How can a small helical protein grip a surface that mixes charged side chains, exposed backbone and oily patches, much of it on loops? Charges need partners or water, while nonpolar groups gain from being covered. This site on Streptomyces gluconokinase poses that problem to a 70-residue minibinder. All structures and binding effects here are computed, not measured.

Target sequence: MSTPPVVVVMGVAGTGKTTIGPLVAAQLGVTYAEGDDFHPPANIAKMSAGTPLDDADRAPWLDAIGRWAHGRADRGGVVSCSALKRSYRDRLRAEAPGLVFLHLTGDRALIEDRMGHRQGHFMPAKLLDSQFATLQPLGADESGVEVDVRGTPEEIAARAVAAPSALGLRARPRTRALTERTVPRDDFPPPVDPPLPHTSPSPLPPRK

Starting binder, the first working design: MSEEKRERIYFILLGFAKNRAKEEGVDPEKAEEFLEENFDEILSVYEFEIDEEYAEAAKNIIEQVKEEAQ

Predicted starting complex, target first:
């Protein structure tokens, strides 16, 4: 019986990492973690002040994700992280050598259409150009698979789990409720909620 | 999306929008009003899976605020 790997769900904006990731985790019977929850408070503060992150800022974030993945090595897990640059993936693997990348792929036109075809004012065309320009696809020496994002999220997740090149990826018995309710134990810190920079006088907008 | 994640996204986007408004000579309070009124619509386009989405969404917010002022 092989132990399921820790899977990093990667890809450009709009590929559905945070929708597909939990579905893959459920089908594998392992826990899911959102990569964005691993940002240190300094990164959240910098972004809350309206300043973009740079690679020096991302380093401790990637290290925190890698430590979580290391602590899951004996039981598996799924975490979302765009991981567009090879250097980011190398950093994750330095902490967690057994990780596998699931690269959600799609044509730029498909992804653009899914992100904003009904909201012309918010169309993120220049963002997608930048994302695809930054993307360094998985190398032949990297453990991972590419899965096209056509179809429903459930179909995409099923293809990801069934991919034959991901040795050690297989569906676990369907007891995911037990796995997902177990608090992750280990020597890795839990994700830290960002402190808000101040008490806001405005309440959060209600959901519509 | 959890309420905690929604709140985090809102305040990060507000920071980007206010900075962009200042850079482009737009009243930051108008940018905040637009964001507050349109946040669910913005979330329907941007999932905010990556930090670069905030700068892009803020740019679009300021463009819309400028267009509405005409």
């Amino acid at each position: 019986m092989s132990t399921p790997p820790v899977v990093v769900v990667m890809g450009v904006a709009g590929t559905g990492k945070t929708t597909i990731g939990p579905l893959v985790a459920a089908q594998l019977g392992v826990t899911y973690a959102e990569g964005d929850d691993f940002h240190p408070p300094a990164n959240i503060a910098k972004m809350s002040a309206g300043t973009p992150l740079d690679d020096a800022d991302r380093a401790p974030w990637l290290d925190a994700i890698g430590r979580w993945a290391h602590g899951r090595a004996d039981r598996g897990g799924v975490v979302s992280c765009s991981a567009l640059k090879r250097s980011y993936r190398d950093r994750l693997r330095a902490e967690a050598p057994g990780l596998v990348f699931l690269h959600l792929t799609g044509d730029r036109a498909l992804i653009e259409d899914r992100m904003g075809h009904r909201q012309g004012h918010f169309m993120p065309a220049k963002l997608l150009d930048s994302q695809f320009a930054t993307l360094q696809p998985l190398g032949a020496d990297e453990s991972g698979v590419e899965v096209d994002v056509r179809g429903t999220p459930e179909e995409i997740a099923a293809r990801a789990v069934a991919a034959p090149s991901a040795l050690g990826l297989r569906a676990r018995p369907r007891t995911r409720a037990l796995t997902e309710r177990t608090v992750p134990r280990d020597d890795f810190p839990p994700p830290v909620d960002p402190p808000l920079p101040h008490t806001s006088p405005s309440p959060l907008p209600p959901r519509k | 999306m959890s309420e905690e994640k929604r709140e985090r996204i809102y305040f990060i986007l507000l920071g980007f929008a206010k900075n962009r408004a200042k850079e482009e000579g737009v009243d930051p309070e108008k940018a905040e009003e637009f964001l507050e009124e349109n946040f669910d619509e913005i979330l329907s386009v941007y999932e905010f899976e990556i930090d670069e989405e905030y700068a892009e969404a803020a740019k679009n917010i300021i463009e819309q605020v400028k267009e509405e002022a005409q």

Binder Arg6 hydrogen-bonds to the backbone of target Pro205 and Pro206, while binder Asp51 forms a salt bridge with target Arg58. What would you predict for complex formation after the replacements R6W and D51I?

It is predicted to be strongly disfavoured, and no reliable binding arrangement emerges. Losing either polar interaction could be responsible, so the blame cannot be divided.

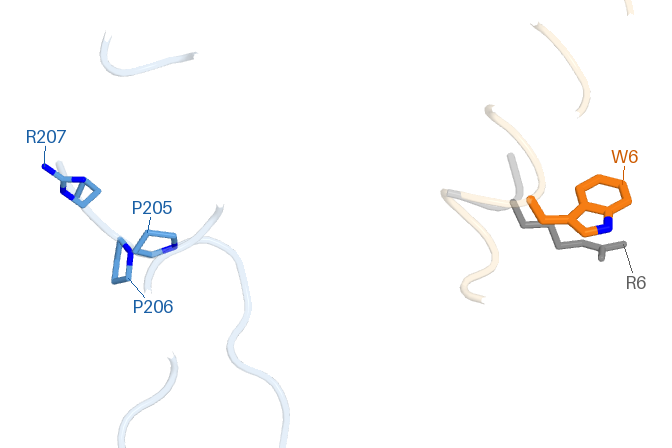
R6W is shown with the old side chain gray, the new one orange, and target Pro205, Pro206 and Arg207 blue. Only one of the repeated predictions is pictured each time, with dashes for its possible hydrogen bonds; the description keeps to bonds found in a majority of the models.

Binder Glu37 has no lasting target contact, and binder Glu47 grazes target Gly16, Thr18 and Thr19. What do E37D and E47S do to affinity?

They sharply reduce predicted affinity, leaving the mutant without a convincing position on the target. Such sparse original contacts do not explain so large a loss.

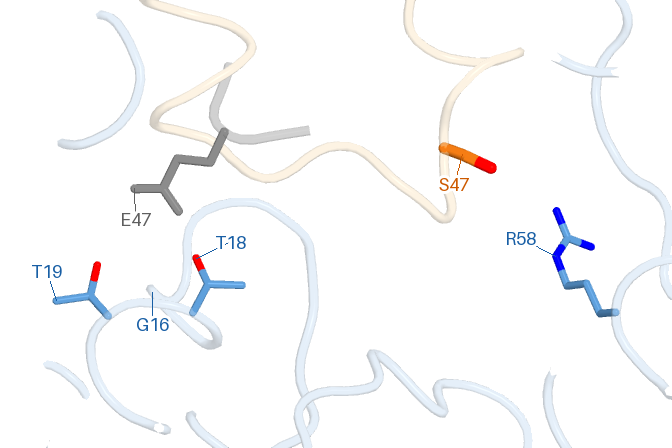
E47S is overlaid on the earlier pose, near target Gly16, Thr18 and Thr19.

Binder Phe11 brushes target Ser48, Leu196 and Leu204, and binder Glu47 lies beside target Thr18. Does the mutant with F11Y and E47I hold on as well as before?

No, it is expected to hold far less well, and its placement is uncertain. A second loss involving Glu47 suggests that this loop residue matters, though neither mutant isolates it.

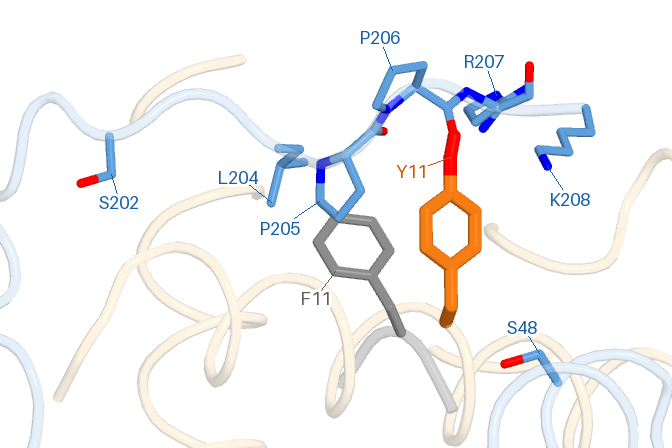
F11Y is shown with target Ser48, Ser202 and Leu204.

Binder Gly15 sits lightly against target Ser48, Ala49 and Gly50, while binder Asp40 hydrogen-bonds to the backbone of target Lys208. Compared with the working design, do G15K and D40I improve binding?

No, modelled binding declines steeply, with no dependable bound structure. Lysine may not fit where glycine did, and the isoleucine side chain cannot hydrogen-bond.

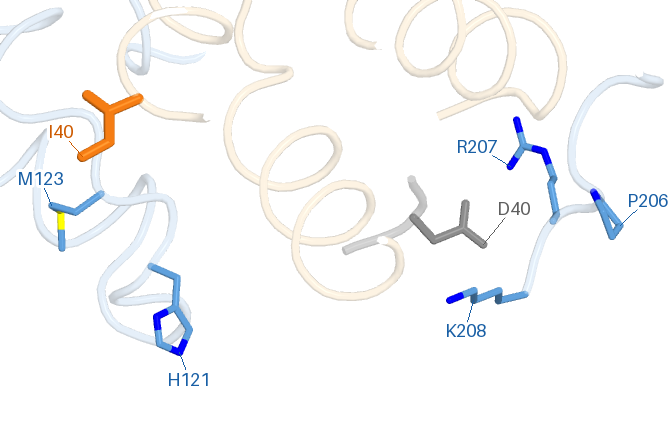
D40I is overlaid on the earlier pose, near target Arg207 and Lys208.

Binder Ile12 rests on target Met47, whereas binder Glu37 has no steady partner. How do I12T and E37I affect affinity?

They lower predicted affinity. Thr12 still meets target Met47, and Ile37 gains no regular contact. The smaller, more polar threonine may cover methionine less effectively, although an indirect cost from Ile37 remains possible.

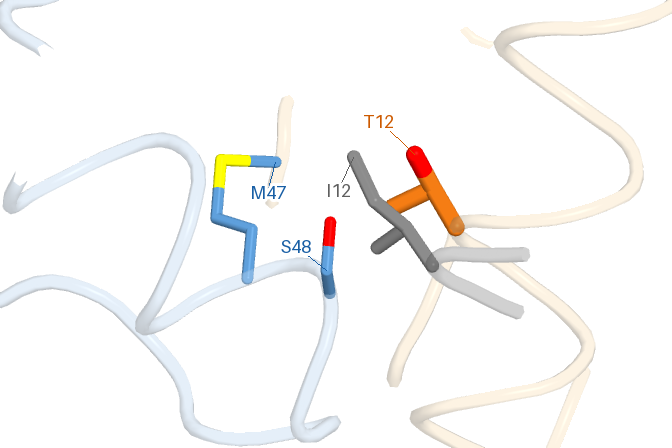
I12T is shown beside target Met47 and Ser48.

Binder Glu41 lies against target Phe122, and binder Tyr46 skims target Phe122, Met123 and Pro124. What outcome would you predict for complex formation with E41H and Y46I?

It is predicted to be roughly unaffected, so the working design stays. Ile46 settles against target Phe122 and Leu127, while His41 only brushes Phe122. That target ring also gains binder Ala57 and loses binder Phe34, so gains and losses may cancel.

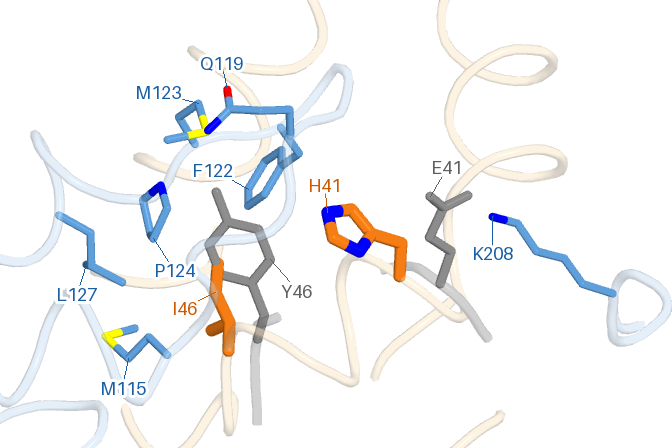
Y46I and E41H are shown around target Phe122, Pro124 and Leu127.

Binder Glu7 leans on target Leu204, and binder Glu49 engages target Lys17 through both its charge and its backbone. With E7L and E49N, does the binder keep its hold?

No, its computed hold is much weaker, and no clear docking arrangement is found. Neutral asparagine cannot preserve the salt bridge, a plausible cause, though Leu7 may contribute.

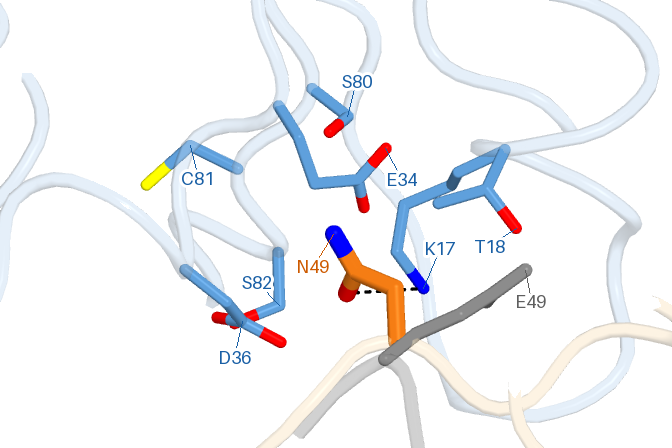
E49N is shown near target Lys17, Thr18 and Asp36.

Binder Lys5 forms a salt bridge with target Glu34, and binder Glu53 contacts target Ala13 and Leu127. Does the version with K5I and E53D bind better than the working design?

No, predicted binding falls greatly. Ile5 only grazes target Asp37, Asp53 hydrogen-bonds to target Gln131, and binder Gln64 loses its hydrogen bond to target His121. The new bond apparently cannot offset the lost charge pairing and other contacts.

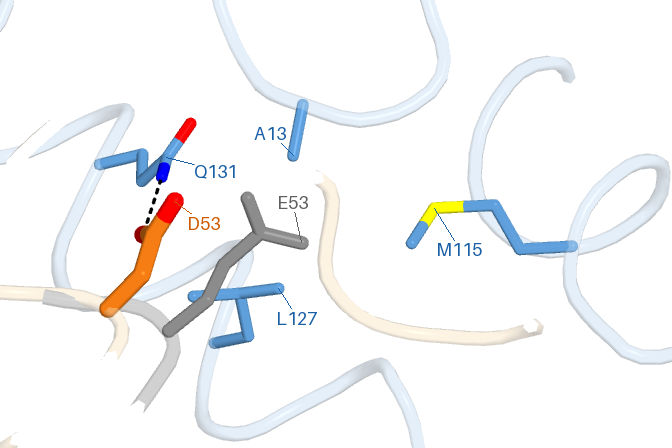
E53D is shown with target Ala13, Leu127 and Gln131.

Binder Phe11 makes only glancing contacts, including one with target Ser48, while binder Glu56 rests against target Pro124 and Leu127. What happens to affinity with F11I and E56H?

Predicted affinity rises, and this mutant becomes the working design. Ile11 meets target Ser200, His56 lies against target Lys126 and Leu127, and binder Ile50 gains contact with target Ser82. A ring may suit those carbon-rich side chains better than a carboxylate, but either replacement could supply the gain.

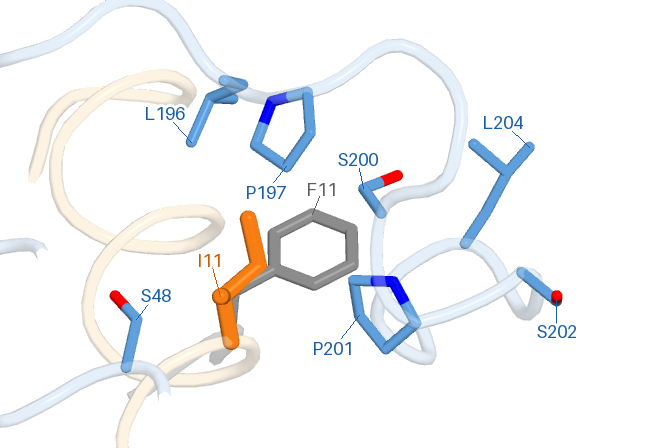
F11I is shown among target Ser48, Leu196, Ser200 and Leu204.

Binder Arg6 now only skims target Pro205 through Arg207, and binder Glu52 pairs with target Arg58. How would you expect R6L and E52D to affect complex formation?

It is predicted to be heavily disfavoured, with no trustworthy bound arrangement. Aspartate keeps the charge but may be too short for the salt bridge. However, this is also the second loss involving Arg6.

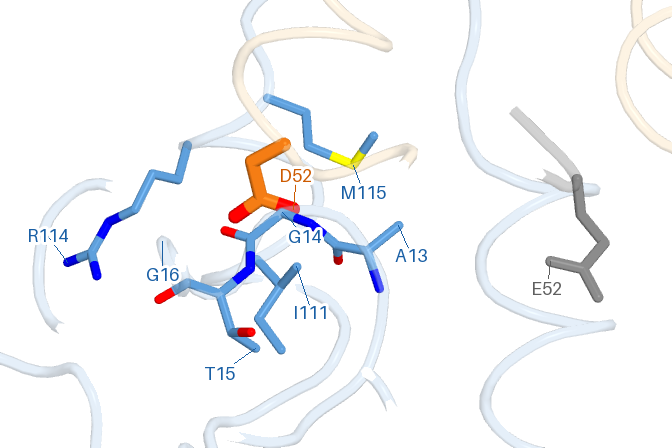
E52D is overlaid on the earlier pose, near target Ala13, Arg114 and Met115.

Binder Asp51 touches target Leu53 and pairs with target Arg58, while binder Ile61 just reaches target Phe122. What do D51L and I61S do to affinity?

They reduce computed affinity severely, and the binder cannot be placed with confidence. Both nonpolar replacements of Asp51 have now accompanied large losses, consistent with a need for its charge. Serine might also weaken the binder's own helix packing.

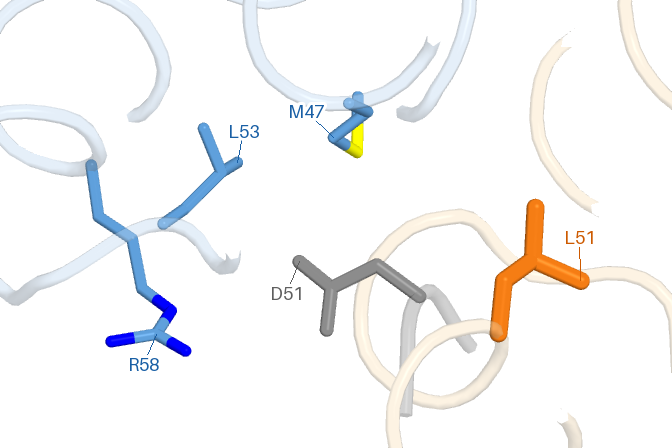
D51L is shown beside target Met47, Leu53 and Arg58.

Binder Ile12 covers target Met47, and binder Glu53 still meets target Ala13 and Leu127. Does a mutant carrying I12H and E53D hold on as well as before?

No, it is predicted to hold far more weakly, without a settled position. Polar residues at binder position 12 may suit methionine poorly, but E53D also appeared in an earlier loss.

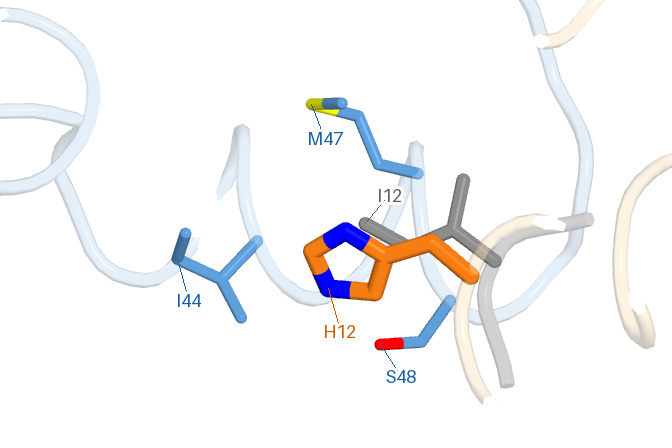
I12H is shown with target Ile44, Met47 and Ser48.

Binder Ser44 contacts target Arg118, and binder His56 lies against target Lys126 and Leu127. Relative to the working design, is binding improved by S44E and H56F?

Yes, modelled binding improves, and both replacements are carried forward. Phe56 keeps histidine's contacts and adds target Ser130, while Glu44 only brushes target Met115 and Arg118. Broader nonpolar coverage by phenylalanine is a likely explanation, though it is not tested alone.

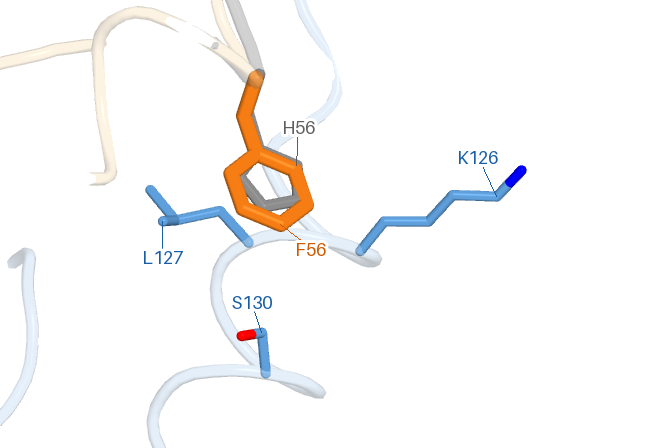
H56F is shown against target Lys126, Leu127 and Ser130.

Binder Glu53 sits against target Ala13 and Leu127, and binder Gln64 touches target His121 and hydrogen-bonds to its backbone. What effect do E53T and Q64K have on affinity?

They raise predicted affinity and join the working design. Thr53 retains target Leu127, and Lys64 preserves the interactions with target His121. Binder Lys5 adds salt bridges to target Asp36 and Asp37, and binder Tyr46 gains target Pro124, although binder Ile50 leaves target Ser82. The benefit may come from a subtle resettling of the interface.

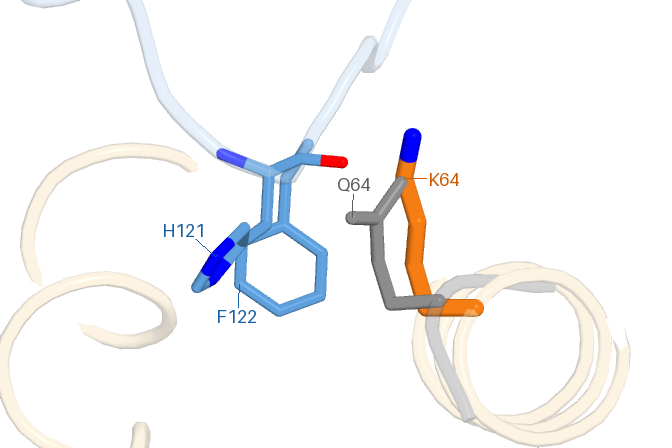
Q64K is shown beside target His121 and Phe122.

Binder Glu3 now grazes target Leu204, and binder Ile11 lightly touches target Ser48 and Ser202. What would you predict for complex formation with E3K and I11K?

It is predicted to be essentially unaffected, and neither replacement is kept. Lys3 has no lasting contact, while Lys11 rests on target Ser48. Both positions probably lie near enough to water to tolerate a positive charge.

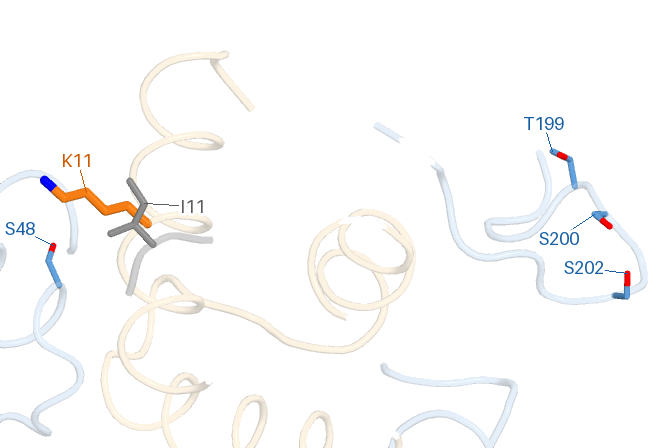
I11K is shown near target Ser48, Ser200 and Ser202.

The best design overall carries F11I, S44E, E53T, E56F and Q64K, and is predicted to bind far better than the starting binder.

Its sequence: MSEEKRERIYIILLGFAKNRAKEEGVDPEKAEEFLEENFDEILEVYEFEIDETYAFAAKNIIEKVKEEAQ

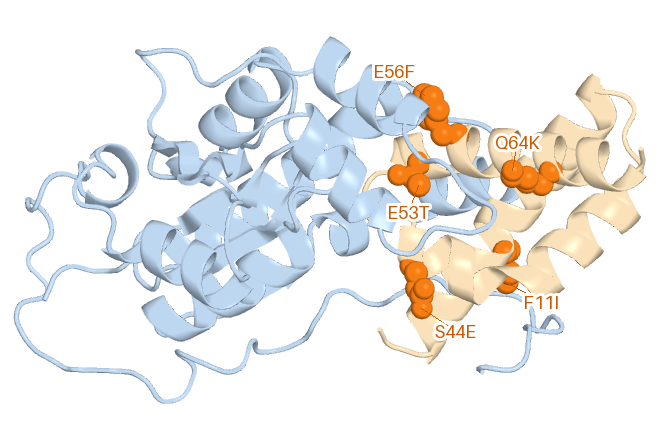
The whole final complex shows the target in pale blue and the binder in pale orange, with side chains that differ from the start as orange spheres.

The predictions favour a binder that matches the target's charges. Binder Lys5 and Arg8 face the acidic patch of target Glu34, Asp36 and Asp37, binder Glu49 pairs with target Lys17, and binder Asp51 and Glu52 pair with target Arg58. They also favour nonpolar cover: binder Ile12 and Phe16 on target Met47, binder Phe34, Ile42, Val45 and Tyr46 around target Phe122, and an aromatic ring at binder position 56 against target Leu127. Binder Thr53 and Lys64 are favoured as a pair, while position 11 appears more permissive.

Although every replacement is tested alongside another, the predictions argue against removing or shortening the salt-bridging side chains, making binder position 12 polar, or putting aspartate at position 53. They also suggest caution at binder Arg6, Gly15 and Glu47, since a light contact does not guarantee that a residue is free to change.